# Shaping a small helical binder to peptide-methionine (R)-S-oxide reductase

The site on peptide-methionine (R)-S-oxide reductase posed a problem of mixed chemistry. Aromatic and aliphatic side chains on a helix lay beside polar, charged loops and strands, so a binder had to cover greasy surface without stranding polar groups away from water. All structures and effects on binding described here are computed estimates that no experiment has tested.

Target sequence: MFKSSAFRTFVRNMSKSDSEWRAILSPEQFRVLRQGGTEAPYTGEYTNTPASDVGYYECAGCKYPLYKANTKFKAHCGWPAFYEALPGAVKIYRDESHGMIREEMRCSNCDGHLGHVFKGEGYKTPTDERHCVNSVSIKFNPQDQQS

Starting binder, 69 residues: GLEEIKKLFRAQVPRNANVAAYWIIKGYEEGEDKELLKAILEDILEKYKERFEEPTYKELKEILEKLKQ

Co-folded model of the target and the binder:
């Protein structure tokens, strides 16, 4: 069997150095995913993309599934917003940067920076959570997750 | 090699057992090296049984049993 597998890709991604990440990520992807940057508001590819009944968003670095496309909603915050991650897909960290206390989200698979989650803002969604995600951290996949 | 991959999974399971399980299951479904998957599963299921939710543990155990055949 000579085909590349997702398992082998995962193993390789778990051991990547910063220089190896720089080789496969765009400069902006690296700045955000690996260095914790934030893309400018209203500039991202997915900022205004509507929810979809089919498909999902995966980590742009490691392809681990993060959000079903039907959890995307209009939050008018300048970045794509989701109300719920796939189970275990996102790890939450306390972030005290810029004089604020926020909850940082990282990809559970590769530890890449995704953005921040805000809770209790009064949105009419099942969770009332706003997962405010940098567009460069994710990639839309229009197909169902079949092996 | 094998020992390096086992070490990576030993580090990953305590951090996020769901991620480790996802990639093992994906590897099994895609026909990854049976001896490699068996070795990883024997190692992590023995040492980290309590880190997995019951349905996930059961699925991994079933995969291991199939790999032993």
């Amino acid at each position: 069997m000579f085909k590349s597998s997702a398992f082998r890709t995962f193993v390789r991604n778990m051991s990547k150095s910063d220089s190896e990440w720089r080789a496969i990520l765009s400069p902006e992807q690296f700045r955000v995913l690996r260095q914790g940057g934030t893309e400018a508001p209203y500039t991202g590819e997915y900022t205004n993309t509507p929810a979809s009944d089919v498909g999902y968003y995966e980590c742009a670095g490691c392809k681990y599934p993060l959000y079903k496309a039907n959890t995307k909603f209009k939050a008018h915050c300048g970045w794509p917003a989701f109300y719920e991650a796939l189970p275990g897909a996102v790890k939450i960290y306390r972030d005290e940067s810029h004089g604020m206390i926020r909850e940082e989200m990282r990809c559970s698979n590769c530890d890449g920076h995704l953005g921040h989650v805000f809770k209790g803002e009064g949105y009419k969604t099942p969770t009332d959570e706003r997962h405010c995600v940098n567009s460069v951290s994710i990639k839309f996949n229009p197909q169902d997750q079949q092996s | 090699g094998l020992e390096e991959i086992k070490k990576l999974f030993r580090a990953q399971v305590p951090r996020n057992a769901n991620v480790a399980a996802y990639w093992i299951i994906k590897g099994y479904e895609e026909g990854e090296d049976k001896e490699l998957l068996k070795a990883i599963l024997e190692d992590i299921l023995e040492k980290y049984k309590e880190r997995f939710e019951e349905p996930t543990y059961k699925e991994l155990k079933e995969i291991l049993e199939k790999l032993k055949q």

At the outset, the binder's first helix lay against target F7, F10, V11 and M14, its second reached target Y64, and its third met target F7. Each step mutated the working design, the best so far, and was compared with it.

1. We began with V19F and W23I in the binder's second helix. V19 had touched target Y64, S108 and N109, while W23 had covered target A6, F10 and Y64 and hydrogen-bonded to N109. The pair outperformed the start in silico and became the working design. The pose shifted: F19 added target F10 and G88 to valine's contacts, and I23 settled against target A6, F7 and F10. The new ring may have filled space that tryptophan vacated, though neither mutation was tested alone.

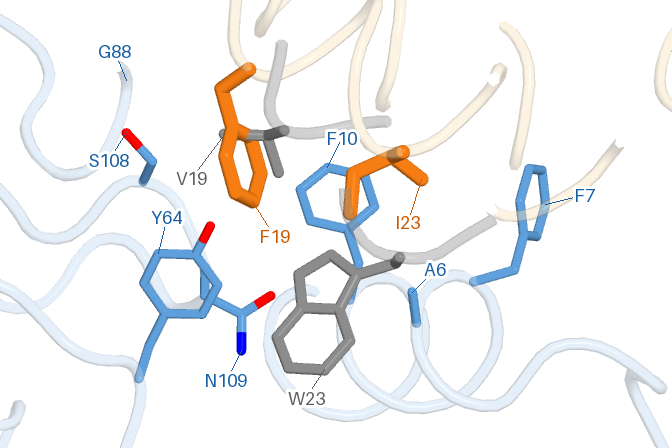
V19F and W23I near target F7, F10 and Y64, with old side chains gray, new ones orange and target residues blue. Here and below, any dashes link polar atoms that lie close in one sampled model; the text follows the consensus of the predictions, so the two can differ.

2. Next came E4L, I23V, L36I and L37I. Binder E4 had no steady partner, I23 touched target A6, F7 and F10, and both third-helix leucines met target F7, with L36 also reaching F2. Computed binding went down, and the set was dropped. L4 only grazed the target and I37 held F7, but V23 lost A6 and I36 lost F7. Thinner coverage of the target's helix may have been the cost.

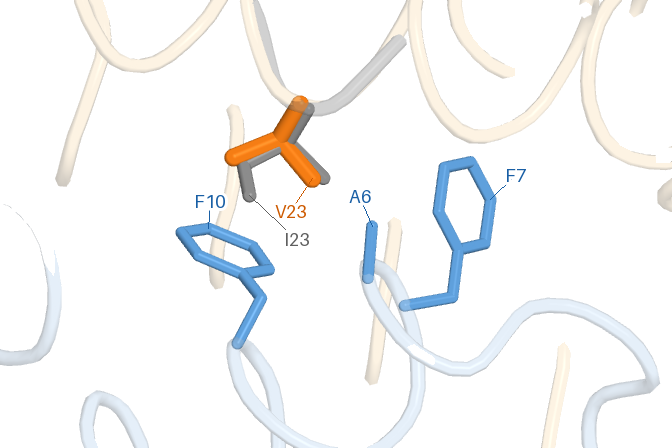
I23V near target A6, F7 and F10, with the old binder overlaid on the new pose.

3. This step combined Q12K, R15I, F19T and E30Y. Binder Q12 had touched target F10 and hydrogen-bonded to K91 and the S108 backbone; R15 lay on target Y93, F19 spanned target F10 and Y64, and E30 hydrogen-bonded to target S4 and S5. The variant was a far poorer predicted binder, with no reliable pose. Losing the ring and placing a lysine near target K91 were both plausible liabilities.

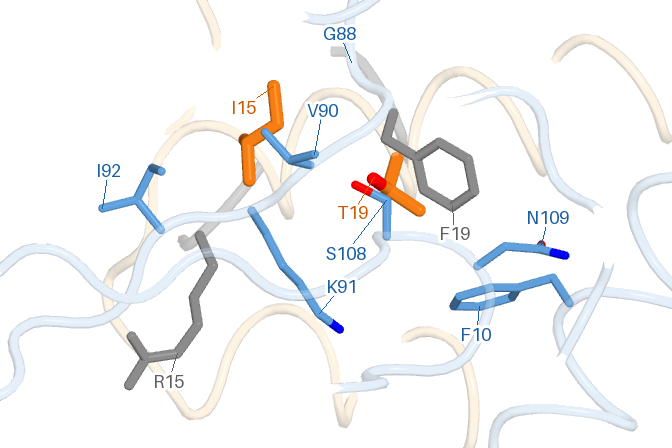
F19T and R15I, overlaid on the earlier pose, near target F10, K91 and S108.

4. F19Y added a hydroxyl to the ring between target F10, Y64 and the S108 loop, while L36F enlarged a binder residue touching target F2 and F7. The result was far inferior by the score, and its placement was uncertain. The hydroxyl may have lacked a partner, or the new phenylalanine may have lacked room.

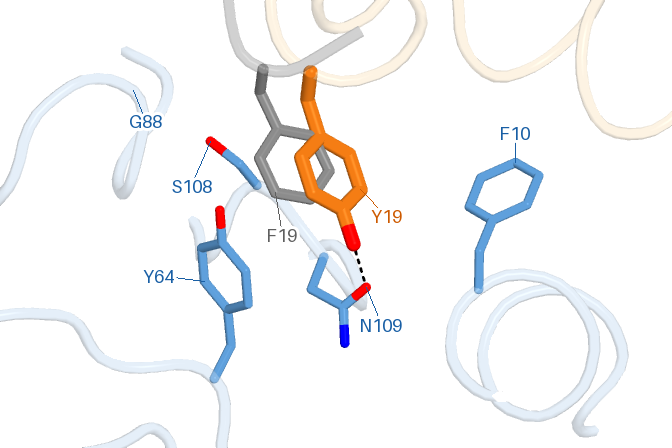
F19Y among target F10, Y64, G88, S108 and N109.

5. R15M removed the binder's charge beside target Y93, and I23F put a ring where isoleucine met target A6, F7 and F10. Computed binding fell sharply, leaving no trustworthy complex. Position 23 had accommodated tryptophan alongside V19, so any crowding there probably depended on the larger F19 next to it.

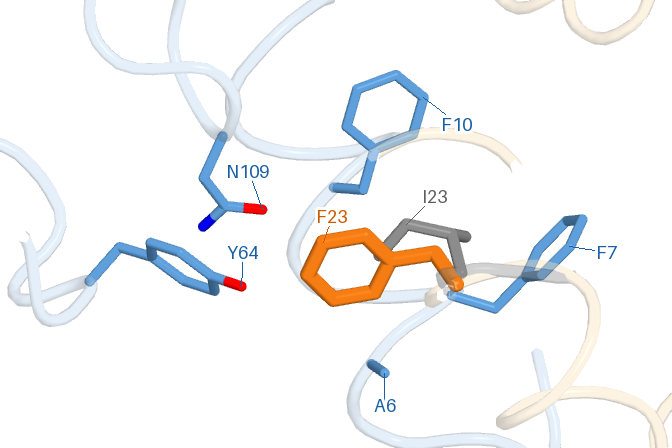
I23F, overlaid on the earlier pose, near target A6, F7 and F10.

6. E4R, F19K, K26A and G31A came together. Binder E4 had no regular contact, F19 sat against target F10 and Y64, K26 rested on target A6, and G31 brushed target K3. This design greatly underperformed in silico and found no dependable pose. A charge among the target's aromatic rings was one suspect, since burying it would mean stripping away water.

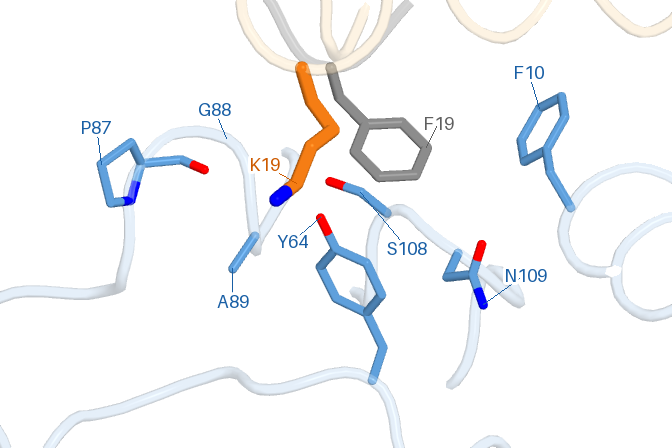
F19K, overlaid on the earlier pose, near target F10, Y64 and N109.

7. Q12T shortened the binder side chain that reached target K91 and S108, and F19R replaced the ring against target F10 and Y64. The pair made a much poorer predicted binder, without a credible docking. Arginine can stack on aromatics, but its charge may have been unwelcome here, and threonine was probably too short for glutamine's hydrogen bonds.

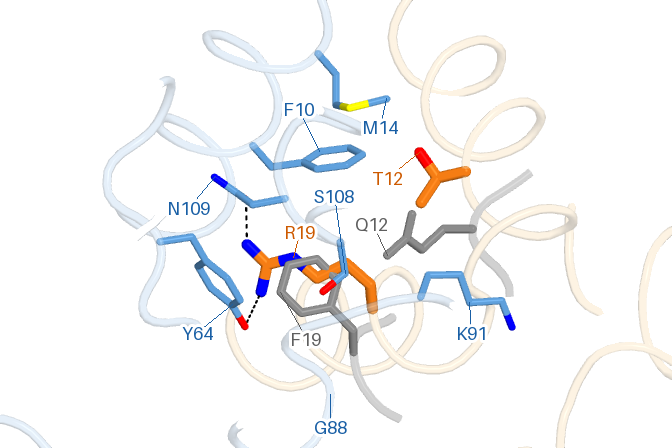
F19R and Q12T near target F10, Y64, K91 and S108.

8. We then came to L8H and E32F. L8, in the binder's first helix, had touched target V11 and M14; E32, in a loop, had lain against target F2 and K3 and hydrogen-bonded to the K3 and S4 backbone. Computed binding dropped steeply, and the pose was unresolved. Histidine may have been too polar for its greasy neighbors, while phenylalanine's side chain could offer no hydrogen bonds.

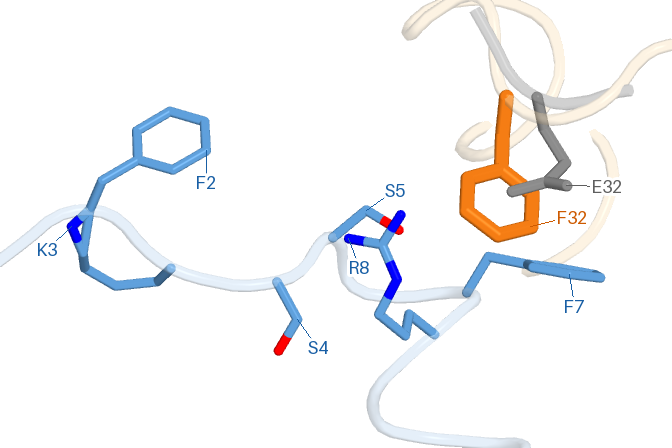
E32F near target F2, K3, S4 and R8.

9. I5A trimmed a binder residue touching target F2, and F19E put an acid in place of the ring beside target F10 and Y64. The variant was far inferior by the score, with no convincing arrangement. Both mutations removed nonpolar surface, which could explain the loss.

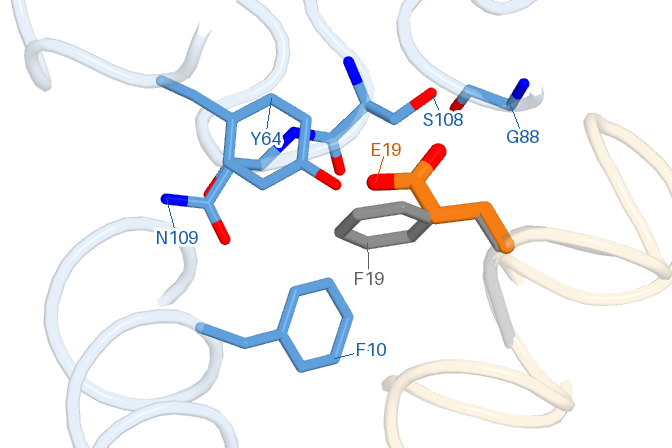
F19E, overlaid on the earlier pose, near target F10, Y64 and S108.

10. F19E was also paired with R15Y, changing the binder's contacts with target F10 and Y64 and with target Y93, respectively. This too underperformed badly in silico and could not be placed reliably. Two large losses sharing the glutamate pointed toward it, without isolating it.

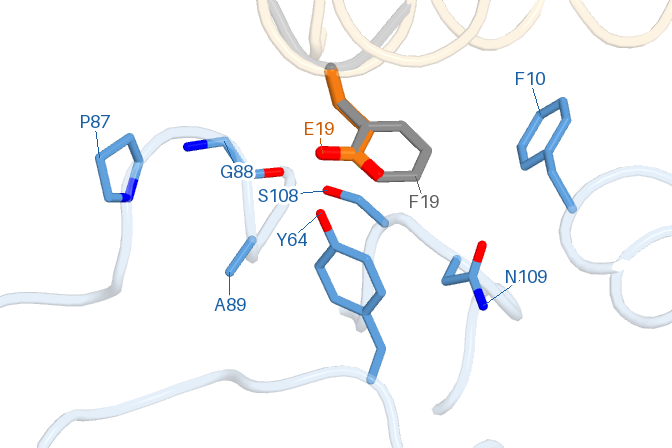
F19E, overlaid on the earlier pose, near target Y64, G88 and N109.

11. I5V, E30Y, G31D and E32W altered binder residues facing the start of the target chain. I5 had touched target F2, G31 had grazed K3, and the glutamates had hydrogen-bonded along K3 to S5. Computed binding went far down, with no settled pose. Bulky rings may have disrupted this polar edge, and losing glycine may have strained the binder's loop.

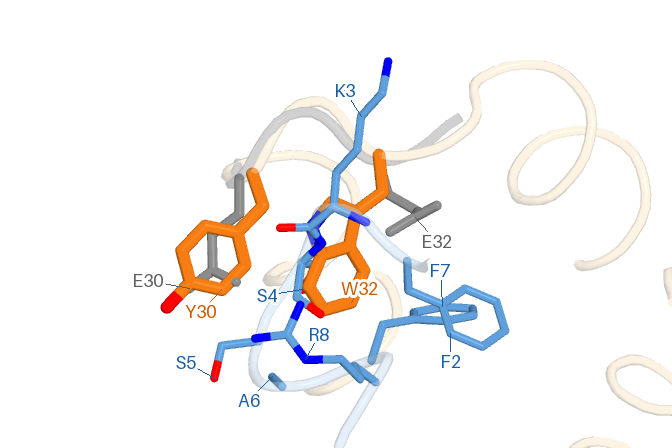
E32W and E30Y, overlaid on the earlier pose, near target K3, S4 and S5.

12. Y22W and I23Y enlarged neighbors in the binder's second helix. Y22 had only skimmed target Y64, whereas I23 sat against target A6, F7 and F10. The design was a far poorer predicted binder, and its position was doubtful. As in step 5, a ring at 23 may have competed with binder F19 for space.

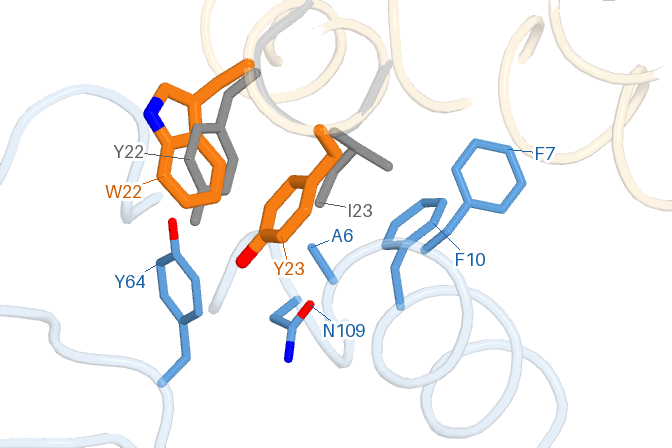
I23Y and Y22W, overlaid on the earlier pose, near target F7, F10 and Y64.

13. L8R put a charge where the binder touched target V11 and M14, and E32D shortened the acid that reached the target's K3 and S4 backbone. The pair was greatly inferior by the score and gave no dependable complex. Arginine seemed a poor match for that nonpolar patch, though aspartate's shorter reach could also have mattered.

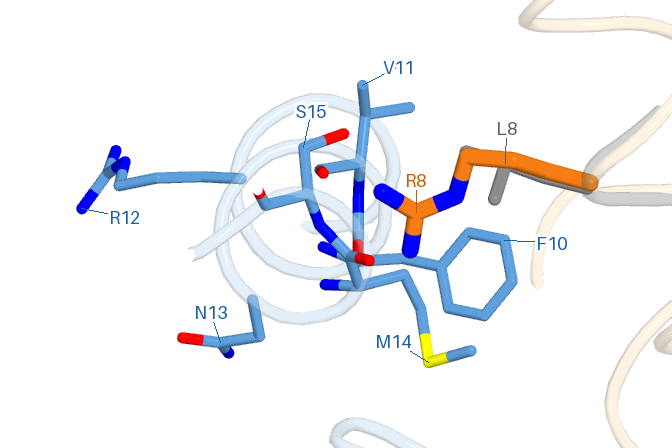
L8R, overlaid on the earlier pose, near target V11, M14 and S15.

14. L8I and E32N revisited those binder positions, with leucine still on target V11 and M14 and glutamate along target F2 to S4. Computed binding went up sharply, and this became the working design. I8 touched target F10 and M14, while N32 merely brushed target R8. Binder E30 gained a hydrogen bond to the target's A6 backbone, though Q12 and N16 lost backbone bonds elsewhere. Unlike histidine or arginine, isoleucine kept position 8 nonpolar, and its branching may have fitted better; the credit remained shared.

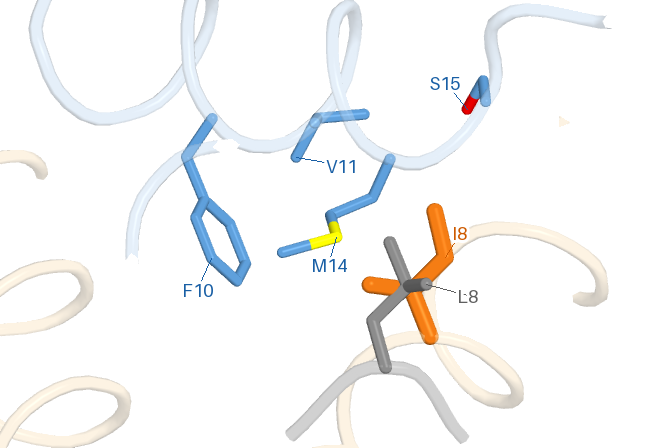
L8I near target F10, V11, M14 and S15.

15. K26V shortened the binder side chain resting on target A6, and P55E changed a fourth-helix residue with no steady target contact. The variant underperformed by a wide margin in silico and was discarded. V26 scarcely reached A6, E55 stayed clear of the target, and binder Q12 and N16 lost hold of target K91. These contacts did not readily explain so large a drop.

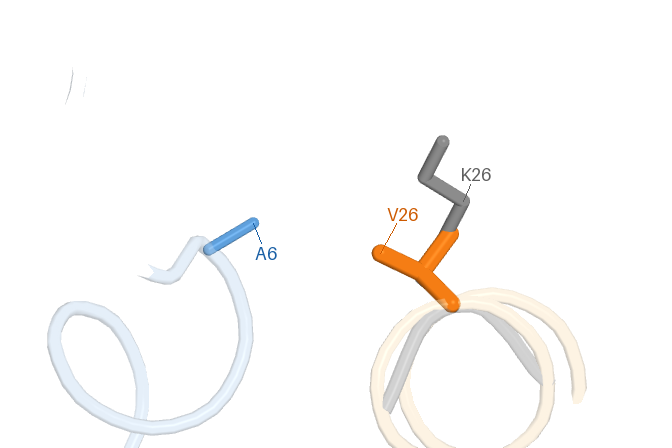
K26V near target A6, with the old binder overlaid on the new pose.

16. N18D, K26V, N32E and L36I followed. Binder N18 had no steady partner, K26 touched target A6, N32 grazed target R8, and L36 met target F7. The set was a better predicted binder and was kept. The restored E32 lay against target F7 and formed a salt bridge with R8, I36 held F7, and D18 and V26 contributed little contact. Binder R15 regained its starting salt bridge to target D111, although it also approached the like charge of R106. The charge pairs may have driven the gain. K26V and L36I had each appeared in losing sets, so neither was harmful enough to rule out an improvement.

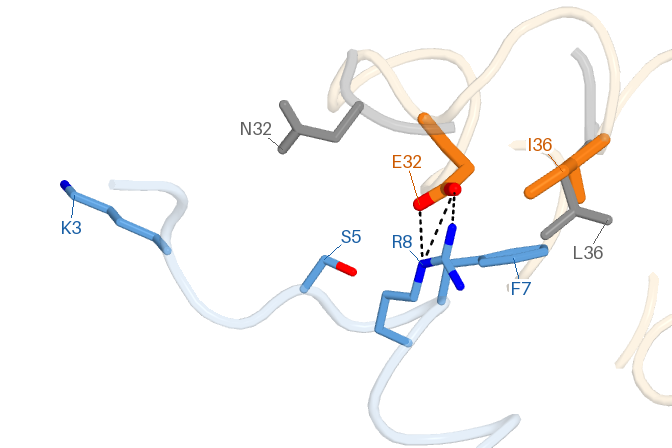
N32E and L36I near target K3, S5, F7 and R8.

Step 16 gave the best design overall, far superior to the start by the score and with a confidently modeled interface. It carried L8I, N18D, V19F, W23I, K26V and L36I.

Final binder: GLEEIKKIFRAQVPRNADFAAYIIIVGYEEGEDKEILKAILEDILEKYKERFEEPTYKELKEILEKLKQ

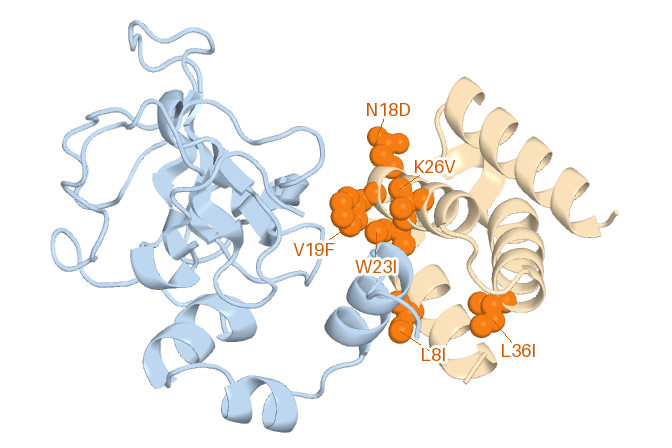
The whole final complex, with the target pale blue, the binder pale orange and side chains that differ from the start as orange spheres.

For this target, the predictions favored a nonpolar center. Binder F19 bridged target F10 and Y64, with a compact isoleucine at 23 against target F7 and F10. Binder F9 covered the same two rings, I36, L37 and I40 gathered around target F7, and aliphatic I5 and I8 met target V11, with I8 also reaching M14.

At the rim, the models favored polar partners: binder N16 for target S108, E30 for the A6 backbone, R15 for D111, and glutamate at 32 for R8, though asparagine also served there. They argued against polar or charged residues at binder positions 8 and 19, a ring at 23 alongside F19, and bulky aromatics at 30 and 32. Because mutations always came in groups, these preferences remained inferences from patterns across the steps.